# Mutating an antibody Fv against a DUF3263 protein

The target is a DUF3263 domain-containing protein from Nocardiaceae: MDSYDKALLDYTTRWCNFGGGDEDIFTEFGLTPEVFYRRVLALLEQRFVTELEFPARQYLRAYCTEKLTASAHQRRAHAVGL

The starting antibody Fv: VH: QVQLQESGPGLVKPSETLSLTCTVSGGSISSKILYWGWIRQPPGKGLEWIGSILASGSASYNPSLKSRVTISVDTSKNQFSLKMNSMTAADTAVYYCARGNLMFDFKKNIFKLGALPYWGQGTLVTVSS VL: QSALTQPPSVSGAPGQRVAISCTGSSANIGAGNPVHWYQQLPRTAPKLLIYGNDLRASGVPDRFSGSQSGTSASLVITGLQPEDEADYFCQSYDDSGRAVVFGTGTKVTVL

Here is the predicted structure of the unmutated complex.
């Protein structure tokens, strides 16, 4: 896992217990929150790459999935409501 | 925006069972990163955590109350409930339901219970002989 | 310890600084479990102010700040306003009881 991908994972680990930090993702990484969480989720699907134990990986996968689900709802509401 | 609303009787006779339900709107009770809690506050006194439940049905309880408390979840109705047996005058309190964030302890690889950002308005339960 | 210890009351004049301590043990705050703070106005539900020791909840002014050291935490209110008169509770997680624990509560009076 390269240093950029490690930084994405470390940022997620730092914020997953609190739910914040989305507003700084573009400044820190040059990614939208949606792209950020998709990349982290892809890393978490690769068990050997992250070296996280199963409970930790499952928690972070659930966190990223909920972030991505919230984004999808917001996009649909925007498209309908505009 | 998530809203929680307690419902149930405001008056309970001594020795009987309290039964309360919390209805969740504006969000799903099925989340895997949240927990659902019951907290009470006797008039003029502090907050006491009664117990909590996950969408999976896994519950945890205040050790001092555990013998007489049962918490359950009904994901199809987006509700969770409290039953407390053997009520006494000391159990007179405002009862709150609340939504909290799970935490993960990466050193111990265990789940813990975090902050409670969303609370119901509370319901007064009086135990009267 | 079944509750976190807070002073029963603190007071200050408008514009002053007040601090509220929250004292726990090695099983809760001292185990590295974060501290959260709530404001409770009369006859209302608690409102989350600070979470994760020092993070402000949405809409909370920056005159509220939190910190943690050892087995204790502190909530500081600077520029005290009349509307800050309320009860304040800390919260953490206790490893020994596997339980949420609240502080005993502090009444803030604005003079």
């Amino acid at each position: 896992m390269d240093s950029y991908d490690k930084a994405l994972l470390d940022y997620t680990t730092r914020w997953c217990n609190f739910g914040g930090g989305d507003e700084d993702i573009f400044t820190e990484f040059g990614l939208t929150p949606e792209v950020f969480y998709r990349r982290v989720l892809a890393l978490l699907e690769q068990r050997f790459v992250t070296e996280l134990e199963f409970p930790a990986r499952q928690y972070l996968r659930a966190y990223c999935t909920e972030k991505l689900t919230a984004s999808a709802h917001q996009r649909r509401a925007h498209a309908v409501g505009l | 925006q998530v809203q929680l609303q307690e419902s149930g009787p405001g008056l309970v006779k001594p020795s009987e069972t309290l039964s309360l339900t919390c209805t969740v709107s504006g969000g799903s009770i099925s989340s895997k990163i949240l927990y659902w809690g019951w907290i009470r506050q006797p008039p003029g006194k502090g907050l006491e955590w009664i117990g909590s439940i996950l969408a999976s049905g896994s519950a945890s309880y205040n050790p001092s109350l555990k013998s007489r408390v049962t918490i359950s979840v009904d994901t199809s109705k987006n509700q969770f409930s409290l039953k407390m047996n053997s009520m006494t005058a000391a159990d007179t309190a405002v009862y709150y339901c609340a939504r909290g964030n799970l935490m993960f302890d990466f050193k111990k690889n265990i789940f813990k219970l975090g902050a409670l950002p969303y609370w119901g308005q509370g319901t007064l339960v009086t135990v009267s002989s | 310890q079944s509750a976190l210890t807070q002073p029963p009351s603190v007071s200050g004049a408008p514009g002053q600084r007040v601090a509220i301590s929250c004292t726990g043990s090695s099983a809760n705050i001292g185990a590295g479990n974060p501290v959260h703070w709530y404001q409770q106005l009369p006859r209302t539900a608690p409102k989350l102010l600070i979470y994760g020791n020092d993070l402000r909840a949405s809409g909370v002014p920056d005159r509220f700040s939190g910190s943690q050291s050892g087995t204790s935490a502190s909530l500081v209110i600077t520029g005290l306003q009349p509307e800050d008169e309320a009860d304040y509770f800390c919260q953490s997680y206790d490893d020994s009881g596997r339980a949420v624990v609240f502080g005993t509560g502090t009444k803030v009076t604005v003079l």

Numbering runs sequentially along each chain, and binder residues are marked heavy or light. The site on the target combines helical residues (Thr13, Trp15, Cys16, Pro55, Ala56, Tyr59, Leu60, Ala62, Tyr63 and Glu66) with loop residues (Asn17, Phe18, Gly19 and Glu53). The Fv meets it through CDR-H3, CDR-H1 and part of the light chain.

All structures and effects on binding here are computed rather than measured, reflecting how a predictive model judges the interface. Each variant is built on the current lead, initially the starting design.

## Heavy F104W

What happens when heavy Phe104, in CDR-H3, becomes a larger aromatic? The variant is a far poorer predicted binder. Phenylalanine lies against target Pro55, Ala56 and Tyr59 while its backbone hydrogen-bonds to target Asn17. With tryptophan no reliable pose emerges, perhaps because the indole is too bulky for this spot.

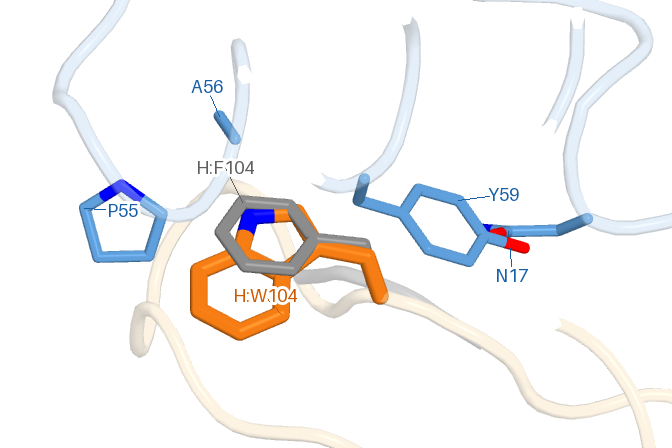
Heavy F104W beside target Asn17, Pro55, Ala56 and Tyr59, with the old side chain gray, the new one orange and target residues blue. Here and below, any dashes link polar atoms that lie close in one sampled model; the description keeps to bonds found in a majority of the models.

## Heavy F104G

How does the same position fare with no side chain? Glycine makes a much poorer predicted binder, with no dependable placement on the target. Its backbone could in principle still bond to target Asn17, so the likely costs are lost nonpolar packing and a floppier loop.

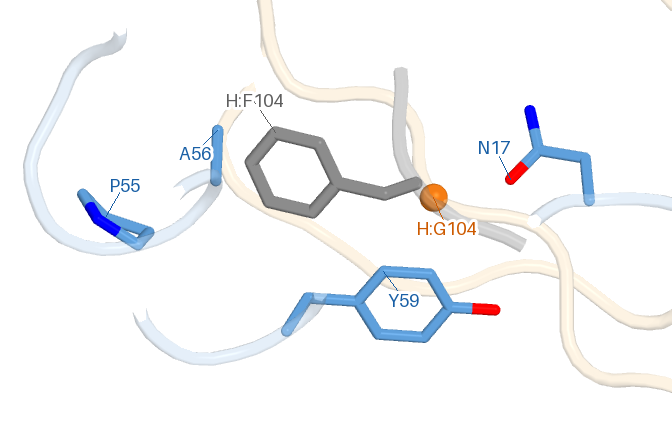
Heavy F104G with target Asn17, Pro55, Ala56 and Tyr59.

## Heavy F106L

What does leucine do in place of heavy Phe106, also in CDR-H3? It gives a far poorer predicted binder. The original ring bridges two helical stretches of the target, touching Thr13 and Cys16 in one and Ala56 and Leu60 in the other. Leucine leaves the pose uncertain and may be too small to span them.

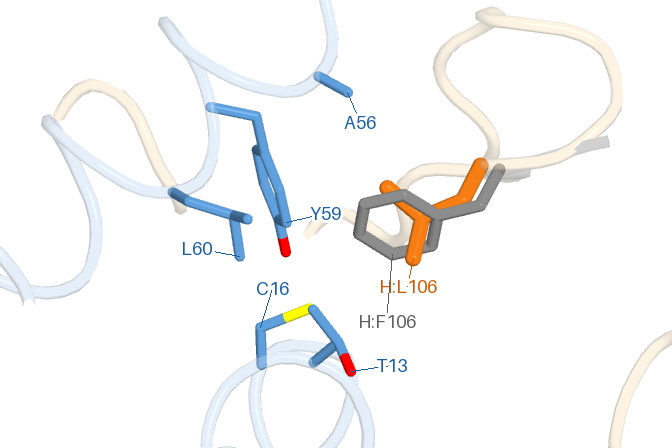
Heavy F106L with target Thr13, Cys16, Ala56, Tyr59 and Leu60.

## Heavy F104L

And leucine at heavy position 104? This variant is a comparable predicted binder, so the current lead stays. Leucine loses target Pro55 but keeps the backbone bond to Asn17 and the packing against Ala56 and Tyr59. A medium-sized hydrophobic side chain appears sufficient here, even without a ring.

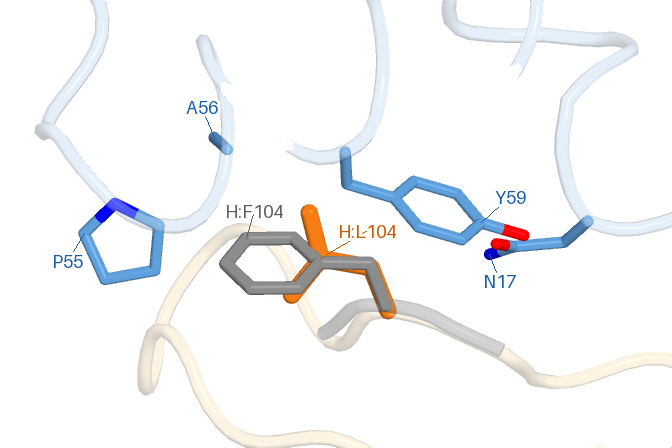
Heavy F104L with target Asn17, Pro55, Ala56 and Tyr59.

## Heavy F104N

What if heavy Phe104 becomes asparagine? The result is a much poorer predicted binder that cannot be placed with confidence. Asparagine is close to leucine in size, which points to polarity: an amide probably suits the surface of target Ala56 and Tyr59 badly.

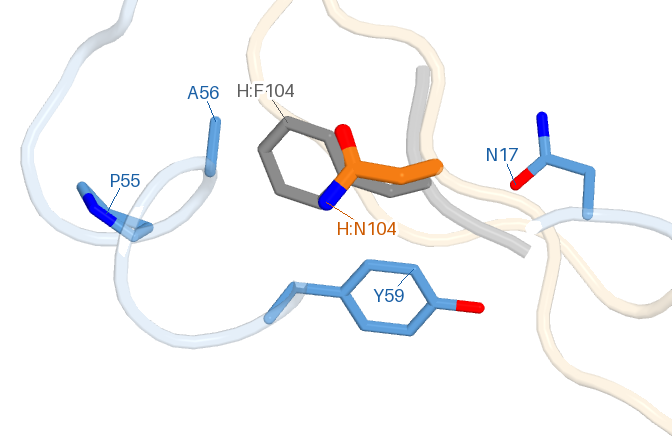
Heavy F104N with target Asn17, Pro55, Ala56 and Tyr59.

## Heavy F106R

How does a long, charged side chain fare at heavy position 106? Arginine yields a far poorer predicted binder, and the ring's contacts give way to an unresolved pose. Burying a charge near target Cys16, Ala56 and Leu60 is likely to be costly.

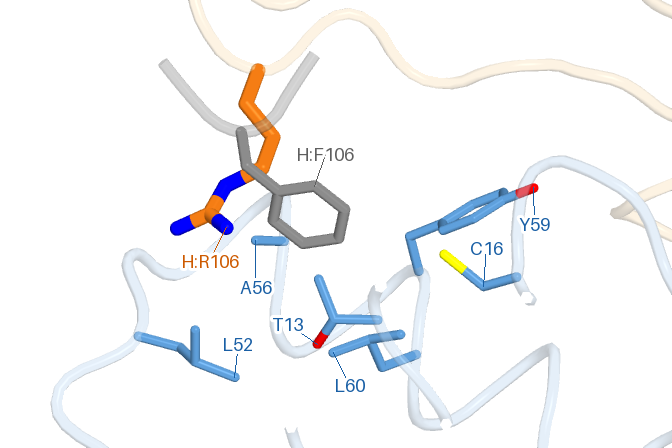
Heavy F106R with target Thr13, Cys16, Leu52, Ala56, Tyr59 and Leu60.

## Light Y51F

What follows from removing the hydroxyl of light Tyr51, a framework residue? The variant is neither a better nor a poorer predicted binder, and it is not kept. Either ring rests on target Phe18, suggesting that the hydroxyl adds little.

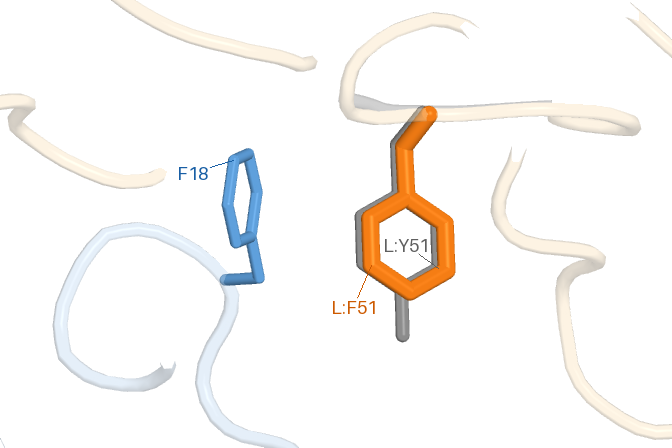
Light Y51F with target Phe18.

## Heavy S31L

What is the effect of making heavy Ser31, in CDR-H1, hydrophobic? The leucine variant is a poorer predicted binder. Serine hydrogen-bonds to target Glu66, whereas leucine gives no trustworthy pose. The mutation presumably swaps a polar partner of the carboxylate for a side chain unable to bond with it.

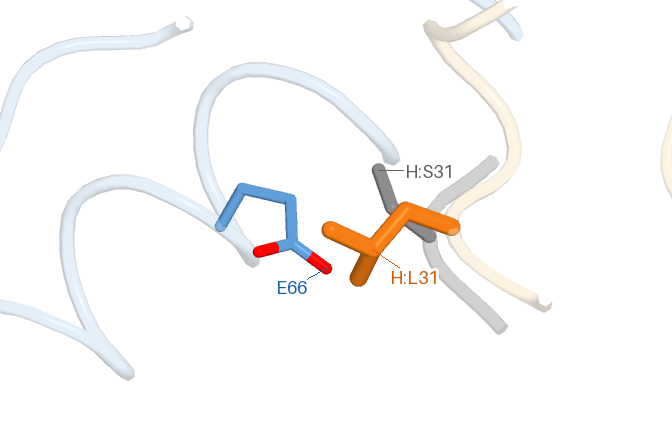
Heavy S31L with target Glu66.

## Heavy F106Y

How does adding a hydroxyl to heavy Phe106 play out? Tyrosine makes a far poorer predicted binder, lacking a settled pose even though the ring remains. The space among target Thr13, Cys16, Ala56 and Leu60 may offer the hydroxyl neither room nor a well-placed partner.

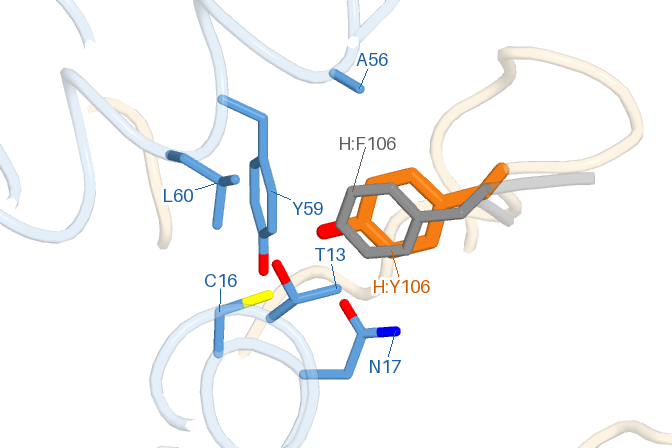
Heavy F106Y with target Thr13, Cys16, Asn17, Ala56, Tyr59 and Leu60.

## Heavy K32A

What happens when heavy Lys32, in CDR-H1, is trimmed to alanine? As a predicted binder it is about level with the current lead, which stays. Lysine only grazes target Ala62 and Glu66, and alanine just brushes Ala62. Despite the nearby acid, the positive charge seems to contribute little.

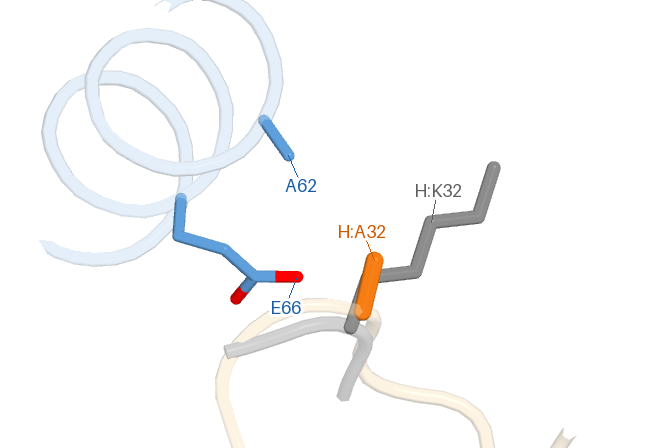
Heavy K32A with target Ala62 and Glu66.

## Heavy F106I

What about a beta-branched hydrophobic residue at heavy position 106? With isoleucine the Fv is a much poorer predicted binder, and no convincing pose appears. Taken with leucine, arginine and tyrosine, this suggests that the patch around target Cys16 and Leu60 selects for a flat, wholly nonpolar ring.

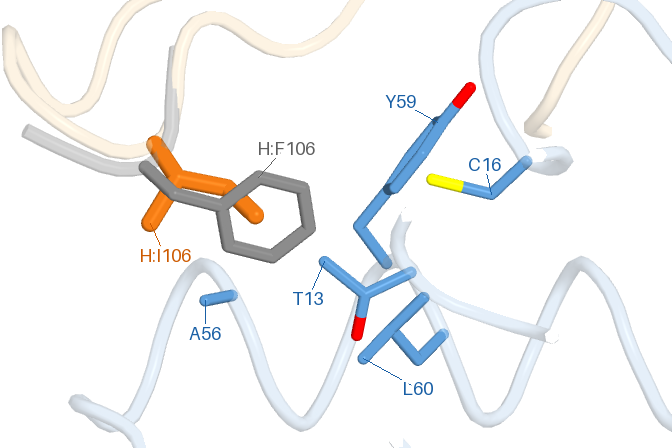
Heavy F106I with target Thr13, Cys16, Ala56, Tyr59 and Leu60.

## Heavy L102K

What does lysine do in place of heavy Leu102, in CDR-H3? The variant is a better predicted binder and becomes the current lead. Both residues hydrogen-bond to target Tyr59 through their backbone, so the local contact does not explain the gain. Next door, however, heavy Asn101 gains a hydrogen bond to the backbone of target Phe18, possibly because the loop settles differently.

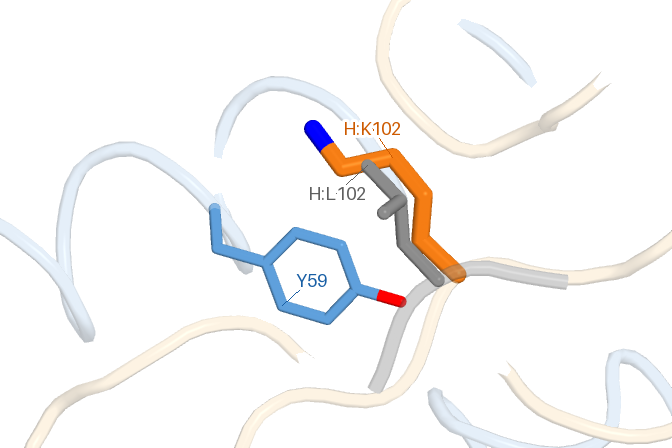
Heavy L102K with target Tyr59.

## Heavy N109W

With heavy L102K in place, how does tryptophan fare at heavy Asn109, in CDR-H3? It produces a far poorer predicted binder and is dropped. Asparagine sits against target Glu53, while the tryptophan variant has no reliable pose. A large, mostly nonpolar ring may fit badly beside this acidic loop residue.

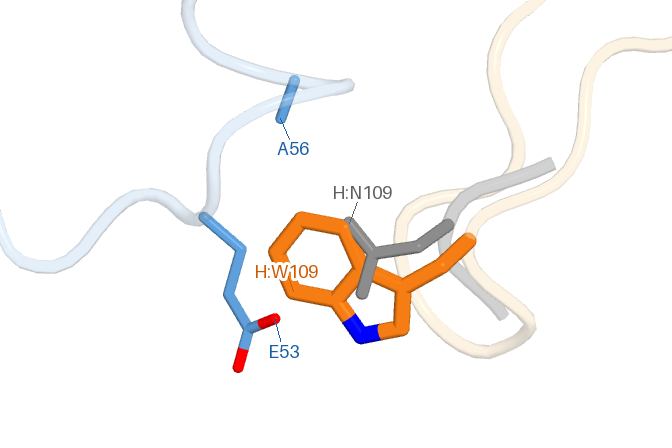
Heavy N109W with target Glu53 and Ala56.

## Heavy A115I

What comes of enlarging heavy Ala115, in CDR-H3, to isoleucine? This is a far better predicted binder, and the mutation joins heavy L102K in the current lead. Alanine makes no lasting contact, but isoleucine reaches target Phe18, while light Leu55 loses its contact with that ring. The branched side chain plausibly covers the aromatic surface more effectively.

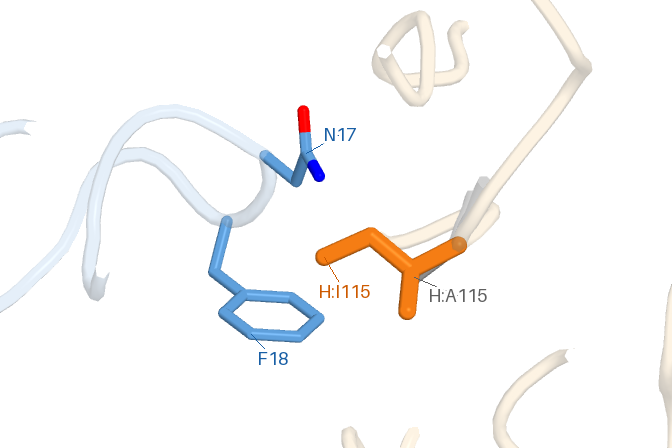
Heavy A115I with target Asn17 and Phe18.

## Heavy I115G

And if heavy Ile115 becomes glycine? The variant is a much poorer predicted binder, so isoleucine stays. Glycine has no consistent contact with the target. Light Pro34 and Leu55 pick up packing against target Phe18, but apparently cannot make up for the missing side chain.

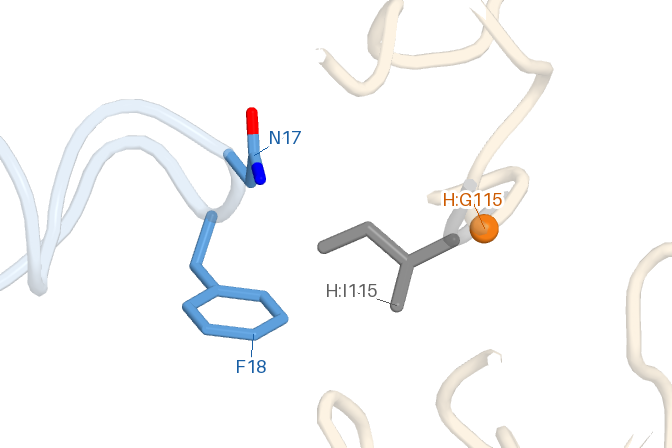
Heavy I115G with target Asn17 and Phe18.

## Heavy L102K with heavy A115I

The best design carries these two mutations and is a far better predicted binder than the start, with a confidently modelled interface: VH: QVQLQESGPGLVKPSETLSLTCTVSGGSISSKILYWGWIRQPPGKGLEWIGSILASGSASYNPSLKSRVTISVDTSKNQFSLKMNSMTAADTAVYYCARGNKMFDFKKNIFKLGILPYWGQGTLVTVSS VL: QSALTQPPSVSGAPGQRVAISCTGSSANIGAGNPVHWYQQLPRTAPKLLIYGNDLRASGVPDRFSGSQSGTSASLVITGLQPEDEADYFCQSYDDSGRAVVFGTGTKVTVL

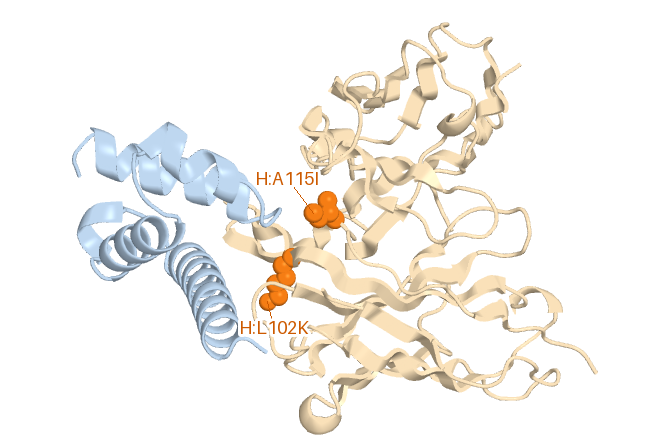
The whole final complex, with the target pale blue, the binder pale orange and the side chains changed by heavy L102K and A115I as orange spheres.

The predictions favor an interface carried mainly by CDR-H3. They call for phenylalanine at heavy 106, between target Thr13, Cys16, Ala56 and Leu60, and for phenylalanine or leucine at heavy 104, against target Ala56 and Tyr59. Target Phe18 is best served by isoleucine at heavy 115, with either tyrosine or phenylalanine at light 51. Heavy Ile33, Met103 and Phe111 also pack against the target, though no variant tests them.

Among polar residues, the predictions favor serine at heavy 31 for target Glu66, asparagine at heavy 109 beside target Glu53, and lysine at heavy 102, whose benefit may be indirect. They argue against replacing heavy Phe106 even conservatively, placing an oversized, tiny or polar residue at heavy 104, adding hydrophobic bulk at heavy 31 or 109, and shrinking heavy 115.